A single phenylalanine, the only aromatic ring of its kind in the chain, sits on a helix of the large ribosomal subunit protein uL29 from Gammaproteobacteria. That helix was the main site for a 79-residue minibinder. All structures here were predicted, and every effect on binding was computed from them rather than measured.

Target sequence: MKTAEQLRELSLDSLNGELLTLRKEQMGLRFKHSSGSLEKPHLIKSVRRSIARVKTIIGEKAGNTND

Starting binder: HLKERIRKMMISDFKSFLKEVVSLQGILELLEMVEAIESEEDVIAAYEKVANNPGVSPNVLKVLKDAFELFRKHFKALN

The two are predicted to dock like this:
């Protein structure tokens, strides 16, 4: 799992890719959970936290003008 | 009835994913079409338009195709 510092080193394009990969994983976990086939339900919370971290870094880079 | 609720949730989840793709890639002309998704047929049509749009980068396209295959697999299994 990438740390906030590692994520800040990525370009916005790479961060968008990371975010969408996590969103796809989240969707798959939600599909499995709704049908009762999710063996590791703690992964839903873990991927949600990872998404939030990536979104925060994206917002920092997109809105941050710190020269 | 339970299955129908799950189908609607799956469609909504993919719709949300697709909205994020078009927003992050700046293909805002497709956003209205994506917002109108309500059925499996709408998902398929919207996916094809987004996936064939030249504004989608190769790395995003790979994730988009994987996400669509995942949706189709689980949606089919629900029948």
């Amino acid at each position: 799992m990438k740390t906030a510092e590692q994520l800040r080193e990525l370009s916005l394009d790479s961060l968008n890719g990371e975010l969408l990969t996590l969103r796809k994983e989240q969707m798959g976990l939600r599909f499995k959970h709704s049908s009762g086939s999710l063996e590791k339900p703690h992964l839903i919370k873990s991927v949600r936290r990872s998404i939030a971290r990536v979104k925060t870094i994206i917002g920092e880079k997109a809105g941050n003008t710190n020269d | 009835h339970l299955k129908e609720r799950i189908r609607k949730m799956m469609i909504s989840d993919f719709k949300s994913f697709l909205k994020e793709v078009v927003s992050l890639q700046g293909i805002l002309e497709l956003l209205e079409m994506v917002e109108a998704i309500e059925s499996e047929e709408d998902v398929i049509a919207a996916y094809e338009k987004v996936a064939n749009n030249p504004g989608v980068s190769p790395n995003v396209l790979k994730v988009l195709k994987d996400a669509f295959e995942l949706f189709r697999k689980h949606f089919k299994a629900l029948n």

The binder laid its first and fourth helices along the target, from Asn16 and Leu20, past Lys24 and Met27, to that phenylalanine, Phe31. Each trial mutated the working design, the best binder so far, and was compared with it.

Trial 1 changed Glu20 to Val and Leu24 to Arg. The glutamate had formed salt bridges with target Arg23 and Lys55, and the leucine had rested on target Asn16 and Leu20. The modelled interaction held about level, and neither mutation was kept. Valine still met target Leu20, while arginine only grazed the surface. The contacts did not explain why losing both bridges cost so little.

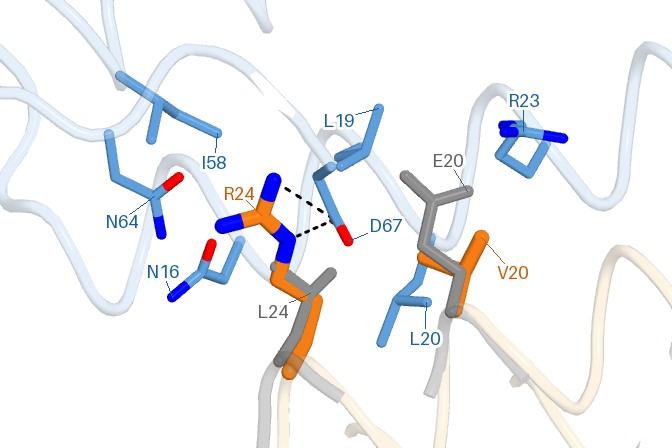
Glu20 to Val and Leu24 to Arg near target Asn16, Leu19, Leu20 and Arg23, with old side chains gray, new ones orange and target residues blue. The close-ups each come from a single predicted structure, whose polar contacts are dashed; the text goes by what most predictions agree on, which may be fewer bonds.

Trial 2 changed Ala67 to Met and Leu70 to Tyr, which had touched target Lys24 and target Met27 and Gly28, respectively. Predicted binding was essentially unchanged, so the working design stood. Methionine reached Met27 as well as Lys24, and tyrosine kept the leucine's partners. This stretch apparently had room for larger uncharged groups.

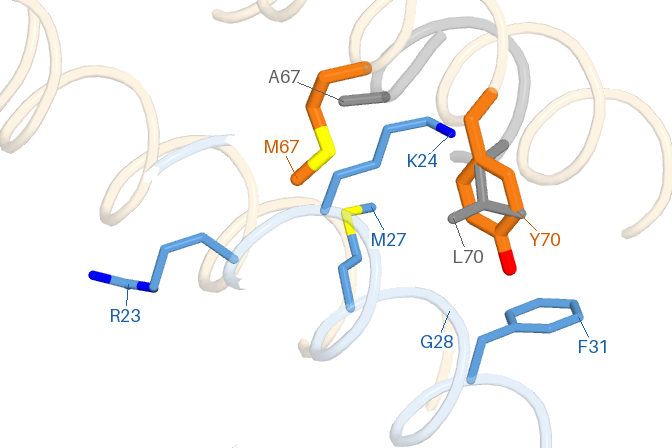
Leu70 to Tyr and Ala67 to Met beside target Lys24, Met27 and Gly28.

In trial 3, Phe14 to Leu replaced a ring lying against target Met27, and Val60 to Ile enlarged a side chain on target Leu20. The modelled interaction got weaker, and both were dropped. Leu14 still reached Met27, but Ile60 and binder Phe17 and Glu20 all loosened from target Leu20. Even conservative swaps may have disturbed the seating of the helices.

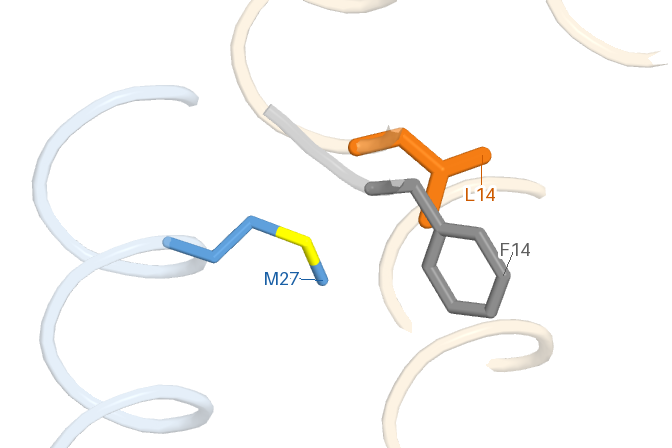
Phe14 to Leu next to target Met27.

Trial 4 combined Asp13 to Ser, Phe14 to Ile and Leu24 to Met. The aspartate had paired with target Arg30, while the other two covered target Met27 and the Asn16–Leu20 patch. Weaker predicted binding ruled the set out. Serine touched Arg30 without a charge to offer, isoleucine stayed on Met27, and methionine found no lasting partner. The lost salt bridge and thinner packing could both have contributed.

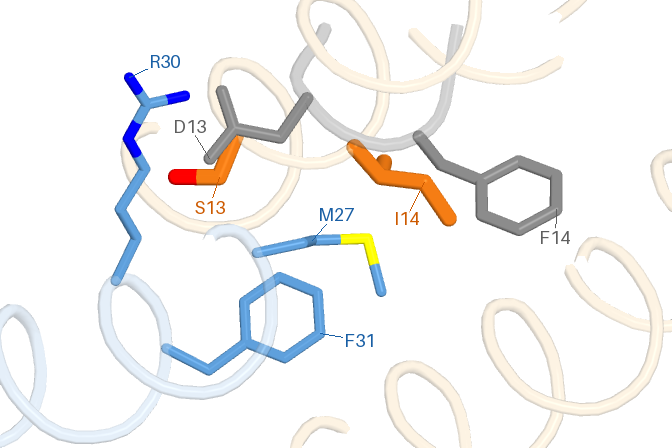
Asp13 to Ser and Phe14 to Ile facing target Met27, Arg30 and Phe31.

Trial 5 made Phe14 to Asn, Asn59 to Tyr and Asp66 to Asn. Besides the ring on target Met27, this replaced light contacts with target Asp13 and Gly17 (from position 59) and Lys24 (from position 66). The modelled interaction became far weaker, and the variant was discarded. No reliable complex emerged. A polar amide against methionine was one plausible cause among the three.

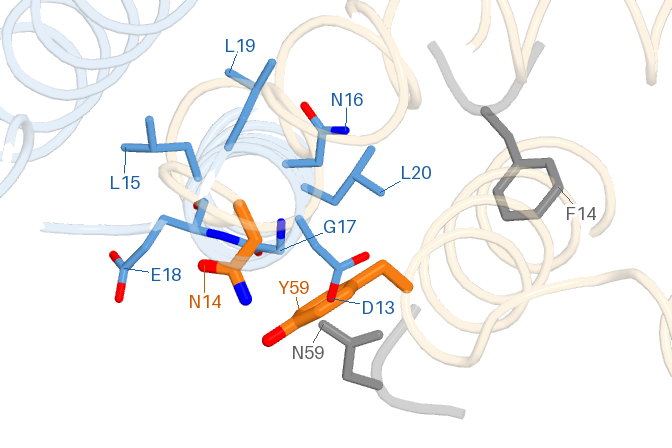
Asn59 to Tyr and Phe14 to Asn, overlaid on the earlier pose, with target Asp13, Asn16, Gly17 and Leu20.

Trial 6 changed Met10 to Asn and Phe71 to Met, both of which had leaned on target Phe31. This weakened the modelled interaction and was not carried forward. Both replacements still touched the ring, but probably gave it a poorer nonpolar cover.

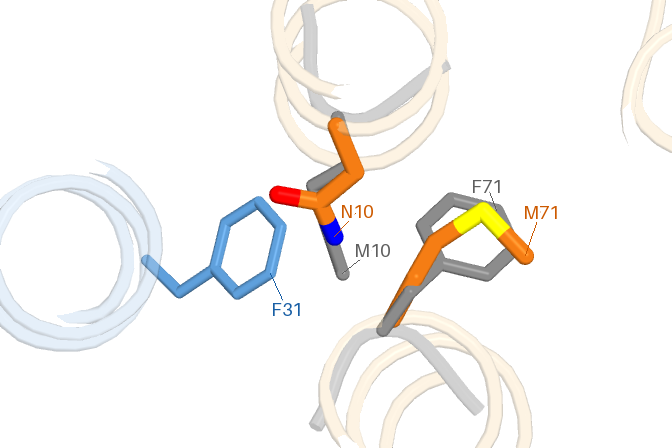
Met10 to Asn and Phe71 to Met around target Phe31.

Trial 7 tested Met9 to Asn and Glu20 to Gln. The methionine had brushed target Arg30 and Ser34, and the glutamate had bridged target Arg23 and Lys55. Little changed in predicted strength, and the working design remained. Asn9 had no stable contact, and Gln20 only skimmed target Leu20 and Arg23. As in trial 1, those bridges looked dispensable, perhaps because water competes well for exposed charges.

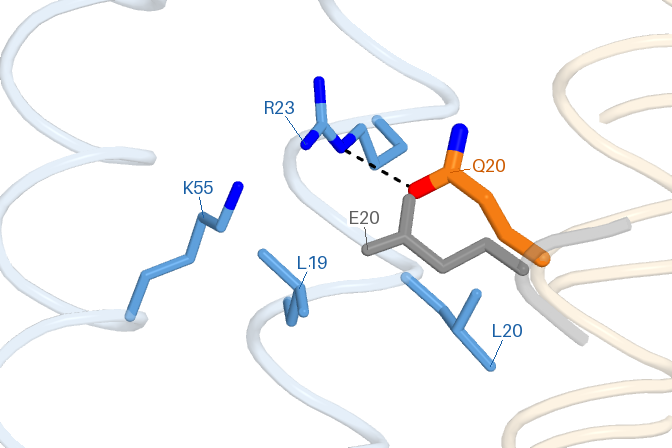
Glu20 to Gln near target Leu19, Leu20, Arg23 and Lys55.

Trial 8 brought together Glu20 to Val, Leu24 to Glu and Ala67 to Asp, altering the partners of target Arg23 and Lys55, of Asn16 and Leu20, and of Lys24. The modelled interaction weakened sharply, and the set was rejected. The binder could not be placed with confidence. Since Val20 had been tolerated in trial 1, suspicion fell on the two carboxylates, which are costly to bury.

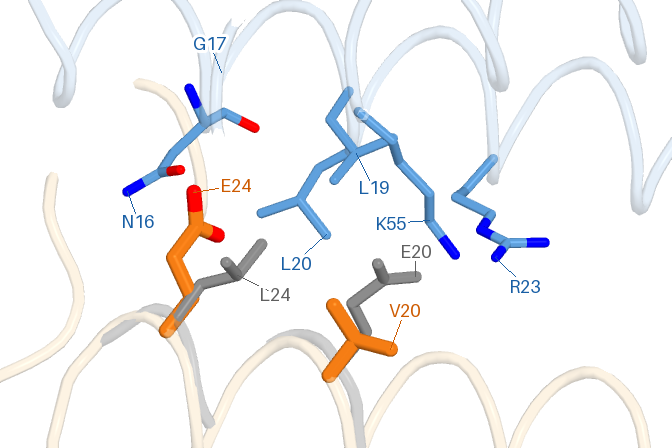
Glu20 to Val and Leu24 to Glu, overlaid on the earlier pose, with target Asn16, Leu20, Arg23 and Lys55.

Trial 9 changed Phe71 to Trp and His74 to Phe, two neighbors of target Phe31. Predicted binding came out much weaker, and neither was retained. With no dependable pose to inspect, crowding by the larger rings remained only a guess.

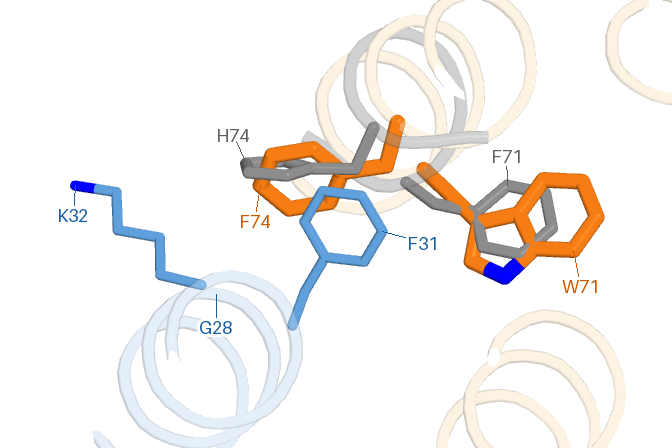
His74 to Phe and Phe71 to Trp near target Gly28, Phe31 and Lys32.

Trial 10 changed Leu2 to Arg and Asn59 to Thr. The leucine had no regular partner, and the asparagine had just reached target Asp13 and Gly17. The modelled interaction got stronger, and this became the working design. Arg2 hydrogen-bonded to the backbone of target Ser34, and Thr59 to target Asp13. A donor at each end of the site may have steadied the binder, though their separate shares were unknown.

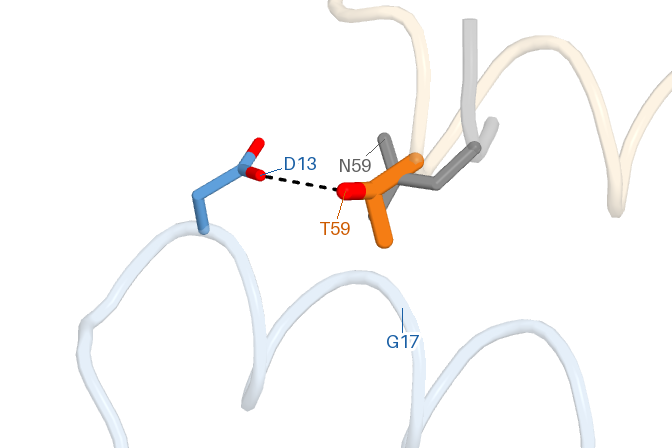
Asn59 to Thr beside target Asp13 and Gly17.

Trial 11 made Ile6 to Met, Met9 to Val and Ala67 to Glu, whose respective target partners had been Ser34, Phe31 and Lys24. A large drop in predicted strength followed, and all three were set aside. Met6 shifted to Phe31, Val9 lost touch, and binder Arg2 gave up its hydrogen bond. Glu67 lay against target Lys24 and Met27 without forming a salt bridge. Together with trials 2 and 8, this suggested that position 67 accepted bulk more readily than negative charge.

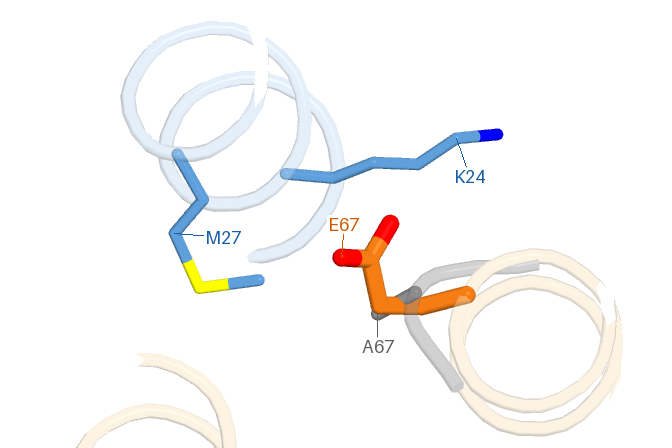
Ala67 to Glu against target Lys24 and Met27.

Trial 12 changed Lys19 to Leu and Asp66 to Glu. The lysine had no persistent target contact, and the aspartate had hardly reached target Lys24. The modelled interaction was weaker, so the working design stayed. The longer Glu66 formed a salt bridge with Lys24, while Leu19 remained out of contact. Binder Arg2 lost its hydrogen bond and Met9 left target Phe31, but neither mutation clearly explained those distant shifts.

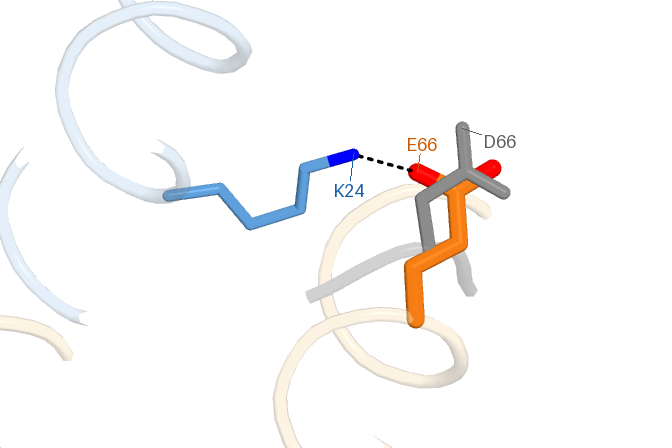
Asp66 to Glu next to target Lys24.

Trial 13 combined Met9 to Asp, Asp13 to Met and Leu24 to His. These positions had supplied packing on target Phe31, the bridge to target Arg30, and cover for target Asn16, Leu19 and Leu20. The variant was abandoned after its modelled interaction proved far weaker. Asp9 merely brushed target Ser34, Met13 met Arg30 with no charge pairing, and His24 disengaged. As in trial 4, losing the bridge and the leucine together seemed costly.

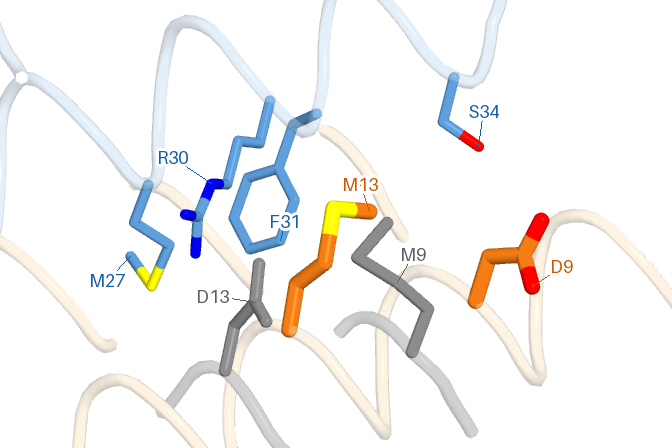
Asp13 to Met and Met9 to Asp near target Met27, Arg30, Phe31 and Ser34.

Trial 14 made Phe17 to Val, Val60 to Phe and Leu70 to Glu. The ring had spanned target Leu20, Arg23 and Lys24, the valine had touched Leu20, and the leucine had touched target Gly28. Predicted binding weakened, and nothing was kept. Val17 reached only target Met27, and Glu70 made glancing contacts. Phe60 spread over target Asn16, Gly17 and Leu20, but binder Leu24 lost Leu20 and binder Ser57 lost its hydrogen bond to target Asp13. The new ring may have displaced useful neighbors.

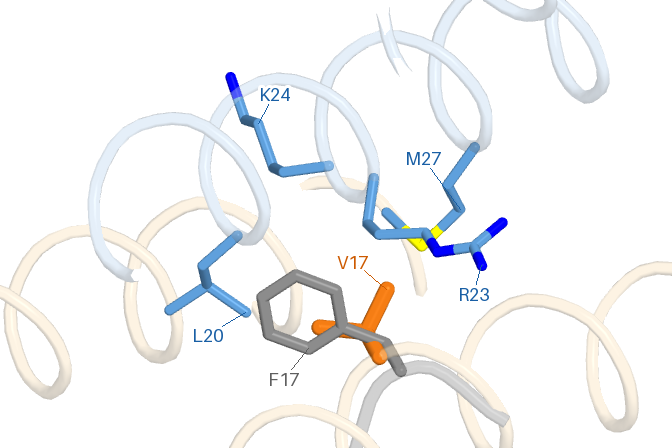
Phe17 to Val among target Leu20, Arg23, Lys24 and Met27.

Trial 15 changed Phe14 to Leu, Leu24 to Met and Phe71 to Leu, which had covered target Met27, the Leu20 patch and Phe31 in turn. The modelled interaction was much weaker, and the working design was left alone. No trustworthy pose was found. All three replacements were hydrophobic, so shape probably mattered as well as nonpolar character.

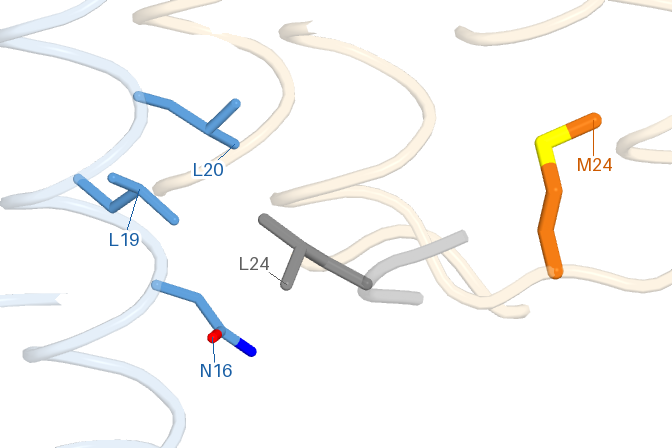
Leu24 to Met, overlaid on the earlier pose, with target Asn16, Leu19 and Leu20.

Trial 16 combined Leu28 to Glu, Asp66 to Glu and His74 to Asn. The leucine, in the binder's second helix, had no settled target contact, the aspartate had grazed target Lys24, and the histidine had rested on target Phe31. The modelled interaction strengthened, and all three entered the working design. Glu28 stayed off the target, Glu66 bridged to Lys24, and Asn74 kept contact with Phe31, which binder Ile6 now also reached. The same bridge had appeared in the weaker trial 12, so it could not simply take the credit. A smaller residue at 74 may have eased the fit.

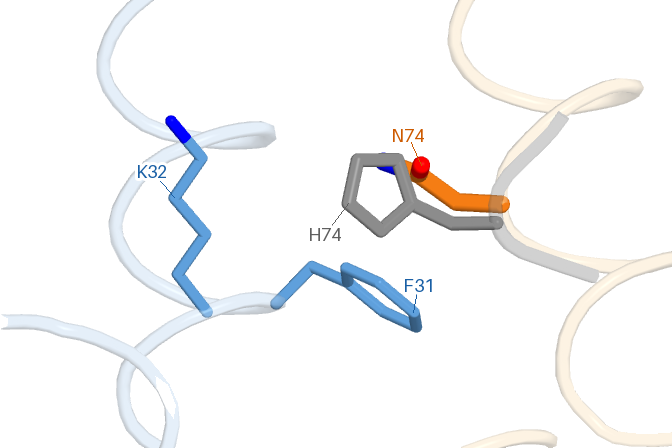
His74 to Asn beside target Phe31 and Lys32.

Trial 17 changed Arg2 to Lys and Leu24 to Gln. By then the arginine only skimmed target Ser34, Ser35 and Gly36, while the leucine lay on target Asn16, Leu19 and Leu20. Predicted binding became far weaker, and both were rejected. Lys2 made no steady contact, and binder Ile6 left target Phe31 and Ser35. Gln24 hydrogen-bonded to the Asn16 backbone and still touched Leu20, but that evidently did not offset the losses.

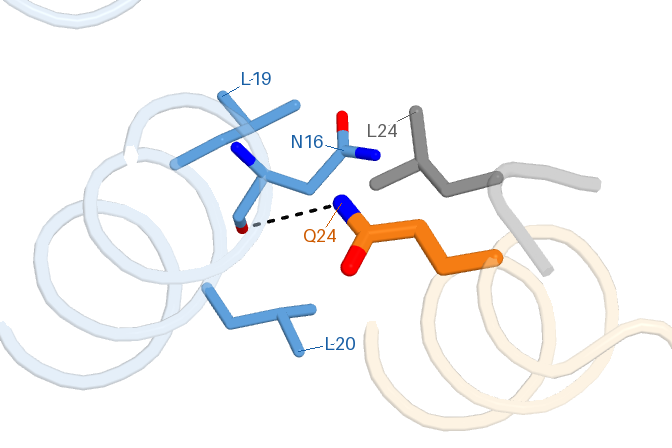
Leu24 to Gln facing target Asn16, Leu19 and Leu20.

The best design came from trial 16 and carried Leu2 to Arg, Leu28 to Glu, Asn59 to Thr, Asp66 to Glu and His74 to Asn. Its modelled interaction was far stronger than the starting binder's, and its interface was confidently predicted.

Final binder: HRKERIRKMMISDFKSFLKEVVSLQGIEELLEMVEAIESEEDVIAAYEKVANNPGVSPTVLKVLKEAFELFRKNFKALN

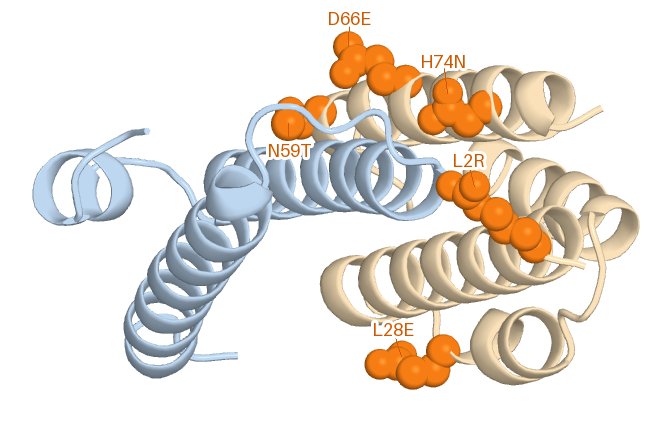
The whole final complex, with the target pale blue, the binder pale orange and side chains that differ from the start as orange spheres.

For this target, the predictions favored well-fitted nonpolar side chains along the helix. Target Leu20 was enclosed by binder Phe17, Val21, Leu24, Val60 and Val63, and target Met27 by Phe14 and Phe17. Target Phe31 was met by binder Ile6, Met10, Leu78 and the compact Asn74. Around this core, the favored design placed acids against basic target residues, binder Asp13 at Arg30 and Glu66 at Lys24. It also offered hydroxyls from binder Ser57 and Thr59 to target Asp13, and kept Arg2 near target Ser34. The salt bridges from binder Glu20 appeared optional.

The predictions disfavored variants with an acid at binder position 67, larger rings at 71 and 74, a bulkier residue at 60, or any tested replacement of Asp13, Phe14 or Phe71. Leu24 was also best retained, since only the variant with arginine there held level. Because mutations always came in groups, each of these preferences remained an inference.